# Mutating an antibody Fv against a bacterial DUF3107 protein

The target is a small bacterial protein of the DUF3107 family. The site centres on a helix with exposed alanines and a methionine, flanked by an acidic loop and a neighbouring strand.

Target sequence: MMRARIGIADTPREVELEIDDADAFVAMLEAAHSSKNAFIWVDAVDGKRVGIPVARLGFIELEPEHRVNVGFGT

Starting Fv: VH: EVQLVQSGPELKKPGASVKVSCKASGYTFTSYLINWVRQAPGQGLEWMGWIAPQNGITTYADDFKGRFVFSLDTSVSTAYLQISSLKAEDTAVYYCERKSSSSNWGQGTLVTVSS VL: DIQVTQSPSSLSASVGDRVTITCITSTDIGYSLNWYQQKPGKVPKLLISGASTLVPGVPSRFSGSGSGTDFTLTISSLQPEDVATYYCLQSYGIPWTFGQGTKVEIK

Predicted structure:
């Protein structure tokens, strides 16, 4: 399991998630962004499902070994 | 227990189509990518692409854009690979894989294309 | 595309030998390098993810190291059941890319 911090564009708001596979997670985000999907849904800590508007992603930070910044602004 | 069970071997003629199924169980199907991997006889592993079951988004490696189509039926937790206009060089074992920290593979489906 | 060059293509070693297999990538991929084992007639099996993370249930004689462009799989003491072809996979950039494989045999 890997922890991810997801920054929202134009705000200090961040979402913190537990993810199983970092590279798969990044790949799904990139595909959703390139296909102009409105949302991507991820499972969060404590079993919550989090819907993230793809257009509002500011950055993604993965611990402990990966950090990926993905700008999804229009 | 996570399991991926693929459909059985196929013998086809050039020009035909084939649809390989990959039925998943033991986990939340929409939470994990499904990779498709090809292995021609005596050859190495070749990444074909993936499908994201959450939204049906697909990505294909360049050699697999066109005749190869990934699809899903989430109501039965099943991924599919369809190959149209089969060629002799499509003869291979086709694997589905759940991309995860533990990785789970289907048993493989041999597709043989012979005149 | 990110090229992955795996070496050697094959090797033959004795039981108990230390075996090393390398993968070199054409660009910095961080830690996004995975190692798979495929025994003859079997499906592939993940050994190591994220360059160095051993999958639960995999024997501790297997280890992975490296980052950036240079990665190594090590078998500290080769066993008869380790006869297999080993593949690395870079999962940093699309298209994801397997190395060509390393066939490991017992002398």
């Amino acid at each position: 399991m890997m922890r991810a911090r997801i920054g929202i564009a134009d705000t200090p708001r961040e979402v913190e998630l537990e993810i199983d596979d970092a590279d798969a997670f990044v790949a799904m985000l990139e595909a959703a962004h390139s296909s102009k999907n409105a949302f991507i849904w991820v499972d969060a800590v404590d079993g919550k499902r989090v819907g993230i508007p793809v257009a509002r992603l500011g950055f993604i930070e993965l611990e402990p070994e990966h950090r990926v910044n993905v700008g999804f602004g229009t | 227990e996570v399991q991926l069970v693929q459909s059985g071997p196929e013998l086809k003629k050039p020009g035909a189509s084939v649809k390989v199924s990959c039925k998943a169980s033991g986990y939340t199907f929409t939470s994990y990518l499904i990779n498709w991997v090809r292995q021609a006889p005596g050859q190495g592993l070749e990444w074909m692409g993936w499908i994201a079951p959450q939204n049906g988004i697909t990505t294909y490696a360049d050699d697999f854009k066109g005749r190869f189509v990934f699809s899903l039926d989430t109501s039965v937790s099943t991924a599919y690979l369809q190959i149209s206009s089969l060629k002799a060089e499509d003869t291979a074992v086709y694997y589905c894989e759940r991309k995860s920290s533990s990785s789970n593979w289907g048993q493989g489906t041999l597709v043989t294309v012979s005149s | 595309d990110i090229q992955v060059t795996q070496s050697p293509s094959s090797l033959s070693a004795s039981v108990g030998d230390r075996v090393t297999i390398t993968c070199i990538t054409s660009t910095d991929i961080g830690y996004s390098l995975n190692w798979y084992q495929q025994k003859p007639g079997k499906v592939p099996k993940l050994l190591i993810s994220g360059a160095s993370t051993l999958v639960p249930g995999v024997p501790s004689r297997f280890s992975g190291s490296g980052s950036g462009t240079d990665f190594t799989l090590t078998i500290s003491s080769l066993q008869p059941e380790d006869v297999a072809t080993y593949y690395c996979l870079q999962s940093y950039g699309i298209p994801w890319t397997f190395g060509q494989g390393t066939k490991v045999e017992i002398k």

All structures and binding effects described here were predicted by computation, not measured. Each mutant was compared with the parent sequence, meaning the best design up to that point. Numbering is sequential along each chain. Antibody residues are labelled heavy or light, and all others belong to the target.

## Heavy tyrosine 32 to histidine, light tryptophan 96 to lysine

Heavy Tyr32, in CDR-H1, rested against target Asp20, while light Trp96, in CDR-L3, covered Ala24. The mutant ranked far worse and could not be placed reliably on the target. A charged lysine is probably a poor partner for alanine's methyl group, although the histidine may also have contributed.

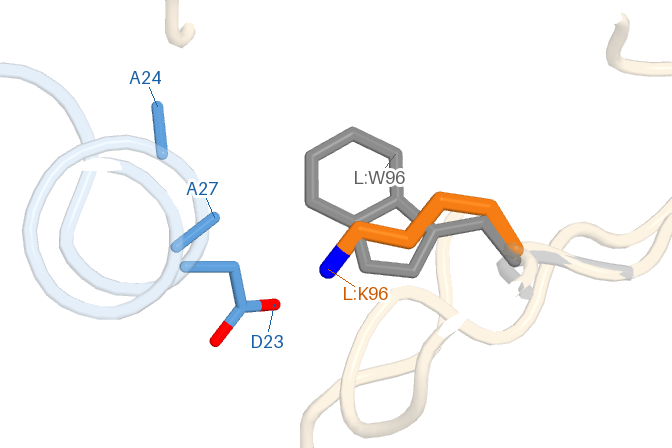
Light tryptophan 96 to lysine, overlaid on the parent's pose near Asp23, Ala24 and Ala27, with the old side chain gray, the new one orange and target residues blue. In every panel, a dashed line is a polar contact in that particular model; the text follows the consensus of the predictions, so the two can differ.

## Heavy serine 100 to proline, heavy serine 101 to alanine, light tyrosine 31 to valine

In CDR-H3, heavy Ser100 grazed target Asp20 and Asp21, and heavy Ser101 hydrogen-bonded to Asp20 through both backbone and side chain. Light Tyr31, in CDR-L1, lay against His66. This combination was predicted to bind much worse, with no dependable pose. Alanine lacks serine's hydroxyl and proline restricts the backbone, so together they may have disturbed the loop facing Asp20.

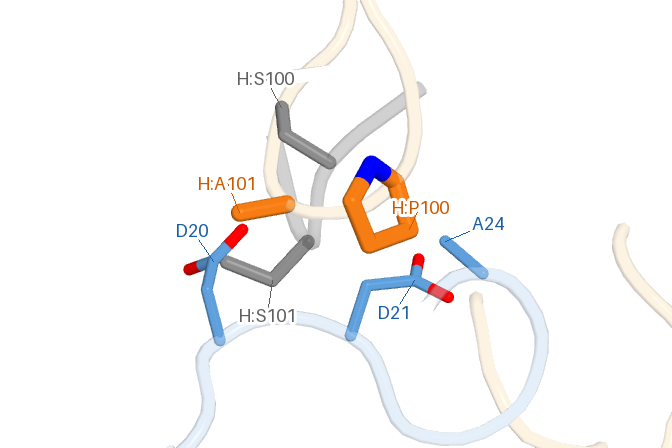
Heavy serine 100 to proline and serine 101 to alanine, overlaid on the parent's pose near Asp20 and Asp21.

## Heavy isoleucine 57 to glutamate, light serine 52 to threonine, light serine 91 to alanine

Heavy Ile57, in CDR-H2, covered target Ala31 and Ala32. Light Ser52, in CDR-L2, brushed Glu65, and light Ser91, in CDR-L3, hydrogen-bonded to Asp23. The modelled interface deteriorated sharply, leaving the binding mode uncertain. Putting a charge against nonpolar alanines and removing a hydroxyl from beside an aspartate were both plausible causes.

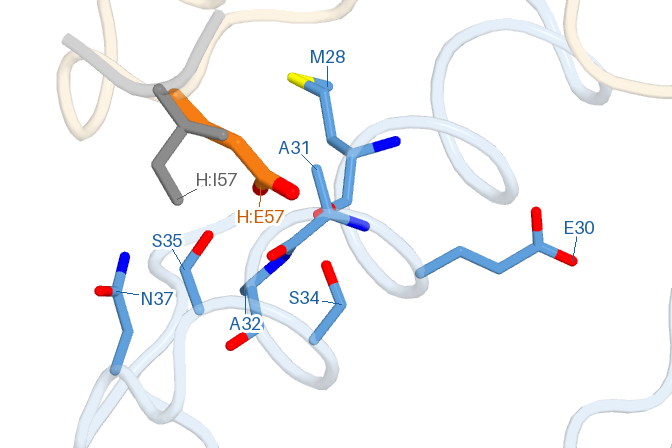
Heavy isoleucine 57 to glutamate, overlaid on the parent's pose near Met28, Ala31 and Ala32.

## Heavy proline 53 to alanine, heavy serine 102 to leucine

Neither heavy Pro53, in CDR-H2, nor heavy Ser102, in CDR-H3, touched the target consistently. The mutant ranked better and became the parent sequence. The new residues also lacked steady contacts, and heavy Ala52 drew back from target Met28. The contacts did not explain the gain, which might have come from altered loop shape.

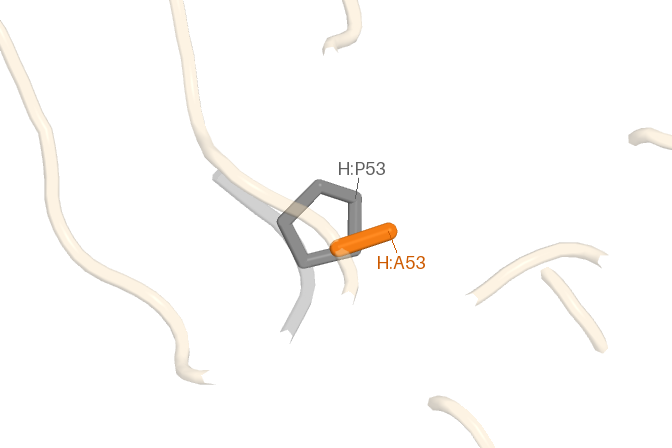
Heavy proline 53 to alanine, with no target residue near enough to draw.

## Heavy alanine 52 to glycine, heavy isoleucine 57 to valine, light serine 91 to threonine

Heavy Ala52 now only skimmed target Met28. Heavy Ile57 still covered Ala31 and Ala32, and light Ser91 bonded to Asp23. The result was a far poorer predicted binder without a trustworthy pose. Both heavy mutations removed carbon from the surface facing the helix, perhaps thinning its nonpolar cover, but neither was tested alone.

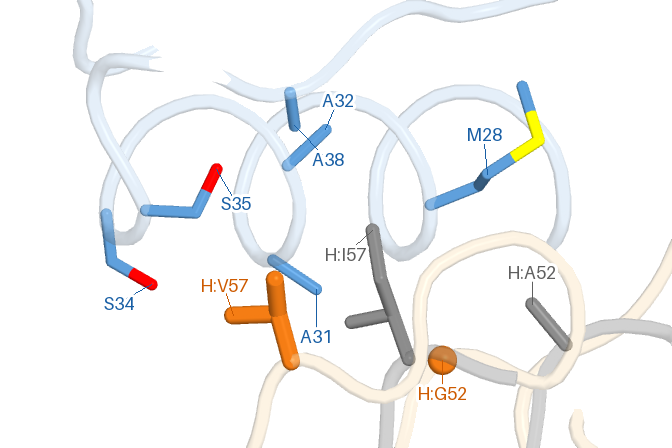
Heavy isoleucine 57 to valine and alanine 52 to glycine, near Met28, Ala31 and Ala32.

## Heavy lysine 99 to tyrosine, light threonine 53 to aspartate, light serine 91 to asparagine

Heavy Lys99, in CDR-H3, formed a salt bridge with target Asp21 and touched Ala24. Light Thr53, in CDR-L2, hydrogen-bonded to Arg67, as light Ser91 did to Asp23. The mutant ranked far worse. The pose shifted, heavy Tyr99 settled against Asp23 and Ala27, and neither new light residue held a steady contact. Losing these polar pairings while making the antibody more negative probably suited the acidic site badly.

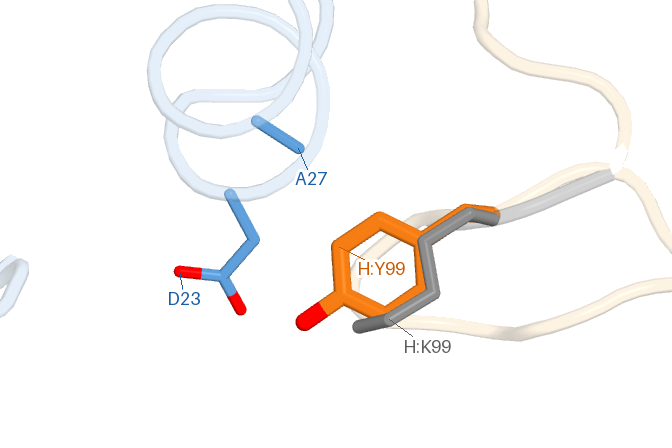
Heavy lysine 99 to tyrosine near Asp23 and Ala27, with the parent overlaid on the new pose.

## Heavy tyrosine 32 to phenylalanine, heavy alanine 52 to tyrosine, light proline 95 to threonine

Heavy Tyr32 lay on target Asp20, heavy Ala52 scarcely reached Met28, and light Pro95, in CDR-L3, had no lasting contact. The modelled interface improved, and all three mutations entered the parent sequence.

Heavy Phe32 kept the Asp20 contact without a hydroxyl. Heavy Tyr52 packed against Met28, whose flexible, sulfur-containing side chain pairs well with aromatic rings. Light Thr95 made no steady contact, but neighbouring light Ile94 now met Glu30 and Ala31. Fuller coverage of the helix was a likely benefit, though no single mutation could be credited.

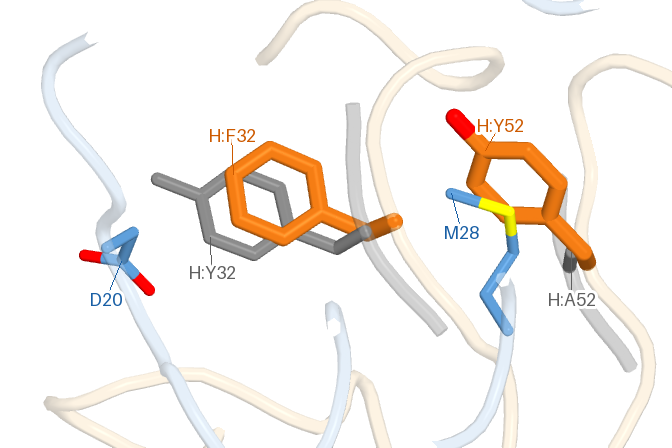
Heavy tyrosine 32 to phenylalanine and alanine 52 to tyrosine, with Asp20 and Met28.

## Heavy tryptophan 50 to alanine, light isoleucine 94 to aspartate

Heavy Trp50, in CDR-H2, spanned target Ala27, Met28 and Ala31, while light Ile94 touched Glu30 and Ala31. Predicted binding was much worse, and no reliable pose emerged. Removing the broad ring probably left a gap over the helix, and the aspartate may have been repelled by Glu30.

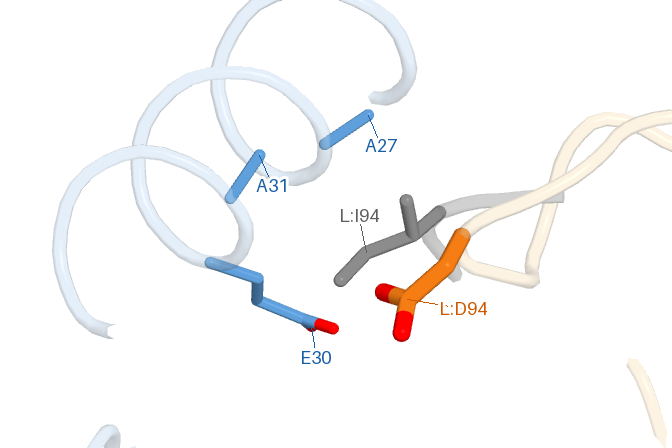
Light isoleucine 94 to aspartate, overlaid on the parent's pose near Ala27, Glu30 and Ala31.

## Heavy phenylalanine 32 to methionine, heavy serine 100 to tyrosine

Heavy Phe32 packed against target Asp20, and heavy Ser100 lightly touched Asp20 and Asp21. This mutant ranked worse. In a shifted pose, heavy Tyr100 leaned on Asp20 while heavy Met32 hardly reached it. Heavy Arg98 gained a salt bridge to Asp20, but heavy Ser101 lost its hydrogen bonds there, an exchange that apparently did not pay.

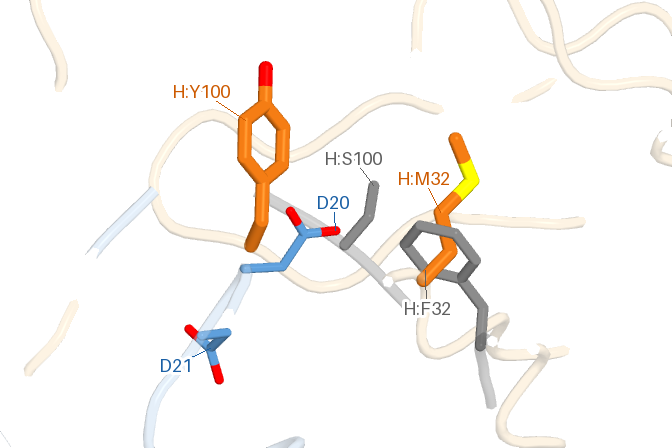
Heavy serine 100 to tyrosine and phenylalanine 32 to methionine, near Asp20 and Asp21.

## Heavy threonine 59 to valine, heavy serine 100 to tyrosine, heavy serine 101 to leucine

Heavy Thr59, in CDR-H2, grazed target Ala31. Heavy Ser100 skirted the acidic loop, where heavy Ser101 bonded to Asp20. The modelled interface deteriorated greatly. Heavy Val59 remained marginal and heavy Tyr100 again met Asp20, but heavy Leu101 made only faint contact. Replacing hydrogen bonds to a carboxylate with nonpolar bulk was the likely cost.

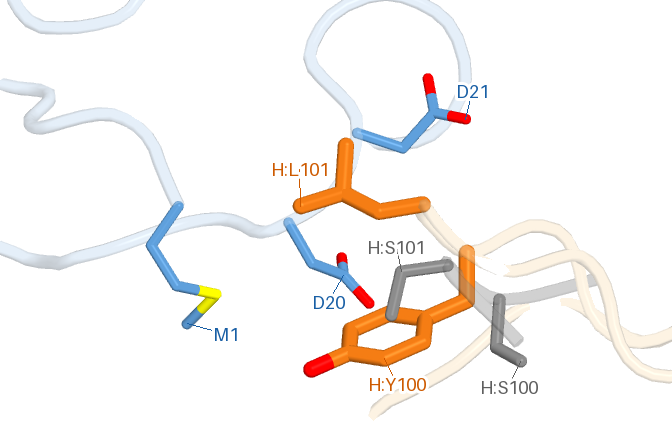
Heavy serine 101 to leucine and serine 100 to tyrosine, near Met1, Asp20 and Asp21.

## Heavy isoleucine 57 to valine, heavy serine 101 to leucine, light serine 32 to glutamate

Heavy Ile57 sat over target Ala31 and Ala32, heavy Ser101 bonded to Asp20, and light Ser32, in CDR-L1, bonded to Asp23. The mutant was a much poorer predicted binder whose placement was unresolved. Besides reintroducing the leucine, it put a negative charge beside Asp23, where repulsion would be expected.

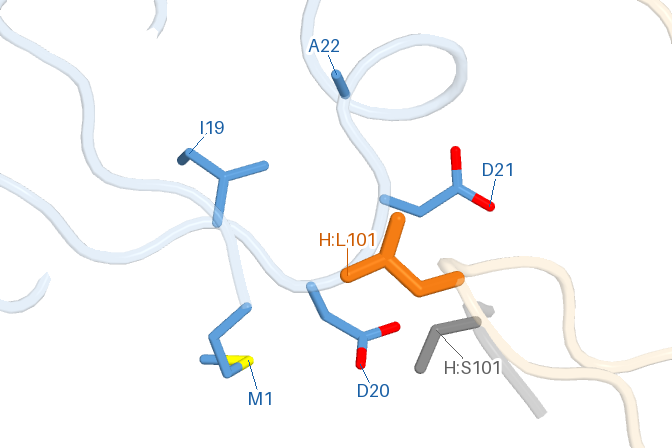
Heavy serine 101 to leucine, overlaid on the parent's pose near Ile19, Asp20 and Asp21.

## Light serine 91 to threonine, light glycine 93 to threonine

In CDR-L3, light Ser91 hydrogen-bonded to target Asp23, and light Gly93 brushed Ala27 and Glu30. The pair was predicted to bind worse. Light Thr91 preserved the bond, while light Thr93 had no steady contact. Heavy Ser31 and heavy Tyr52 gained hydrogen bonds to Asp43 and the Trp41 backbone, respectively. However, light Ser32 lost Asp23, light Trp96 lost Ala24 and heavy Phe32 lost Asp20. The branched threonines may have disturbed the loop's fit.

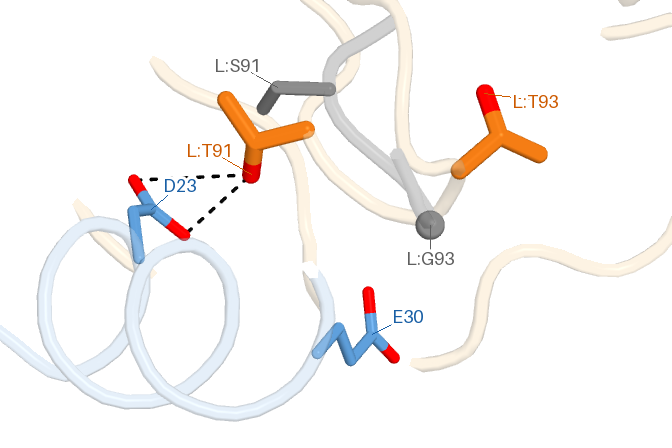
Light serine 91 to threonine and glycine 93 to threonine, near Asp23 and Glu30.

## Light serine 32 to arginine, light serine 91 to glycine

Both serines hydrogen-bonded to target Asp23. The mutant ranked worse, even though light Arg32 formed a salt bridge with Asp23 and reached Val26. Light Gly91 only grazed Asp23, and heavy Phe32 lost Asp20. The new charge pair apparently could not make up for the compact hydroxyl contacts and lost packing.

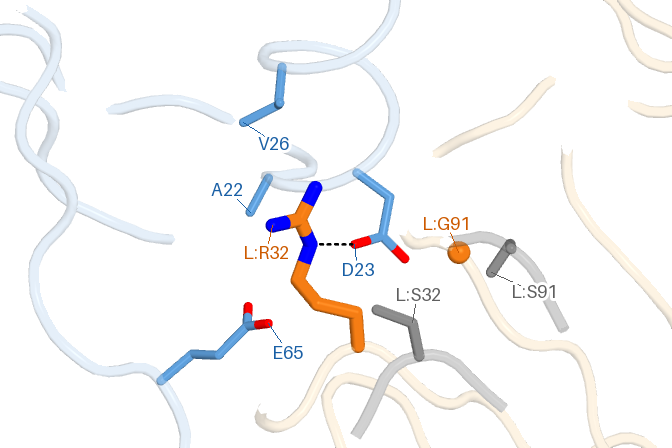
Light serine 32 to arginine and serine 91 to glycine, near Asp23 and Val26.

## Heavy phenylalanine 32 to leucine, heavy isoleucine 57 to valine

Heavy Phe32 rested on target Asp20, and heavy Ile57 on Ala31 and Ala32. The modelled interface deteriorated. The pose moved and heavy Arg98 paired with Asp20. Heavy Val57 still touched both alanines, whereas heavy Leu32 had no steady partner. As with methionine, this suggested that a flat ring fitted position 32 better.

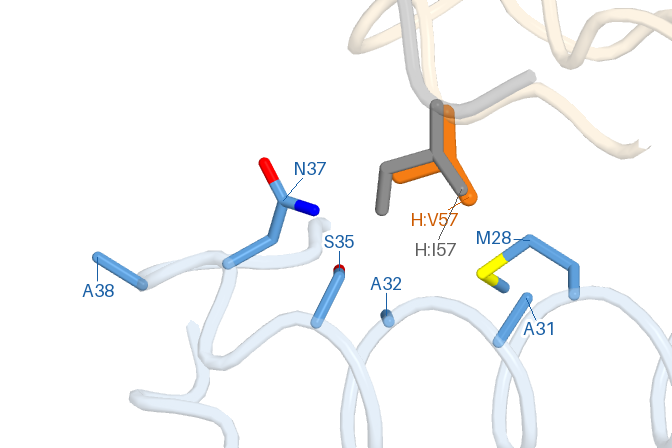
Heavy isoleucine 57 to valine, near Met28, Ala31 and Ala32.

## Heavy serine 101 to glycine, light serine 91 to tyrosine, light isoleucine 94 to tyrosine

Heavy Ser101 bonded to target Asp20, light Ser91 bonded to Asp23, and light Ile94 lay against Glu30 and Ala31. The mutant ranked about level, so the parent sequence was retained.

In a shifted pose, both serines' hydrogen bonds disappeared and heavy Gln54 left Trp41, although light Tyr91 still touched Asp23. Light Tyr94 stretched across Ala27, Glu30 and Ala31 and hydrogen-bonded to Ser34, while heavy Tyr52 gained Ala24 and Phe25. Wider aromatic coverage may have offset the polar losses.

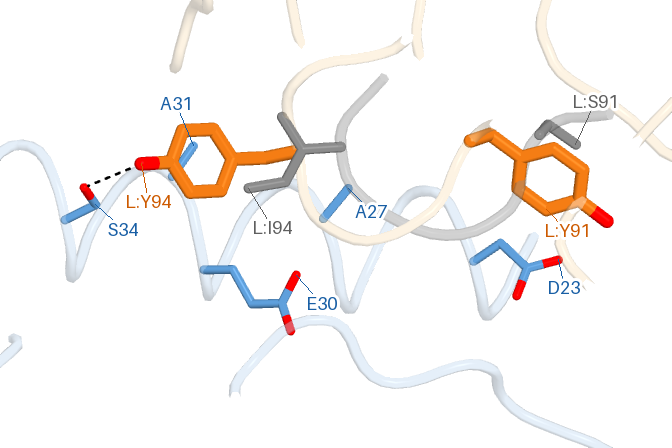
Light isoleucine 94 to tyrosine and serine 91 to tyrosine, near Asp23, Ala27, Glu30, Ala31 and Ser34.

## The final design and what the target favors

The best design carried heavy Phe32, Tyr52, Ala53 and Leu102, together with light Thr95. It ranked far better than the starting Fv, and its interface was predicted with moderate confidence.

Final Fv: VH: EVQLVQSGPELKKPGASVKVSCKASGYTFTSFLINWVRQAPGQGLEWMGWIYAQNGITTYADDFKGRFVFSLDTSVSTAYLQISSLKAEDTAVYYCERKSSLSNWGQGTLVTVSS VL: DIQVTQSPSSLSASVGDRVTITCITSTDIGYSLNWYQQKPGKVPKLLISGASTLVPGVPSRFSGSGSGTDFTLTISSLQPEDVATYYCLQSYGITWTFGQGTKVEIK

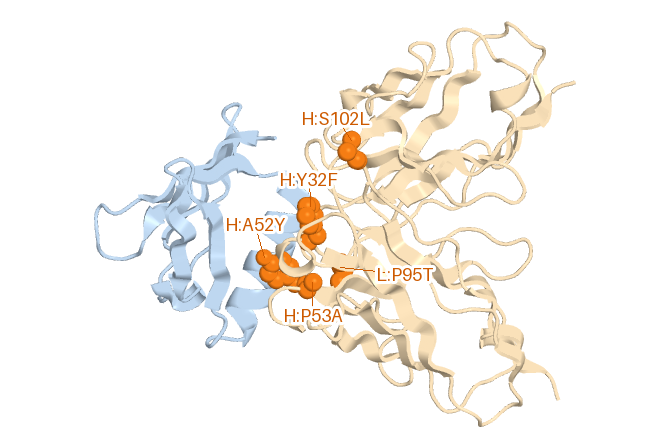
The final complex, with the target pale blue, the antibody pale orange and the side chains changed from the start as orange spheres.

The predictions favored aromatic and aliphatic cover for the target helix. Heavy Leu33, Trp50, Tyr52 and Ile57, with light Ile94 and Trp96, covered target Ala24, Ala27, Met28, Ala31 and Ala32. At the edge, heavy Gln54 hydrogen-bonded to the backbone of target Trp41, though that position was never varied.

At the acidic end, the predictions favored a ring at heavy 32 against Asp20, lysine at heavy 99 for Asp21, and small hydroxyl side chains at heavy 101 for Asp20 and at light 32 and 91 for Asp23. The serines at heavy 101 and light 91 could be traded away in a mutant with more aromatic contact, but without a net gain.

Changes to avoid were charges over the helix's alanines, acidic side chains beside Asp23 or Glu30, loss of the tryptophans, and bulky replacements at heavy 100 and 101. Because every mutant combined mutations, these preferences remain inferences about each position.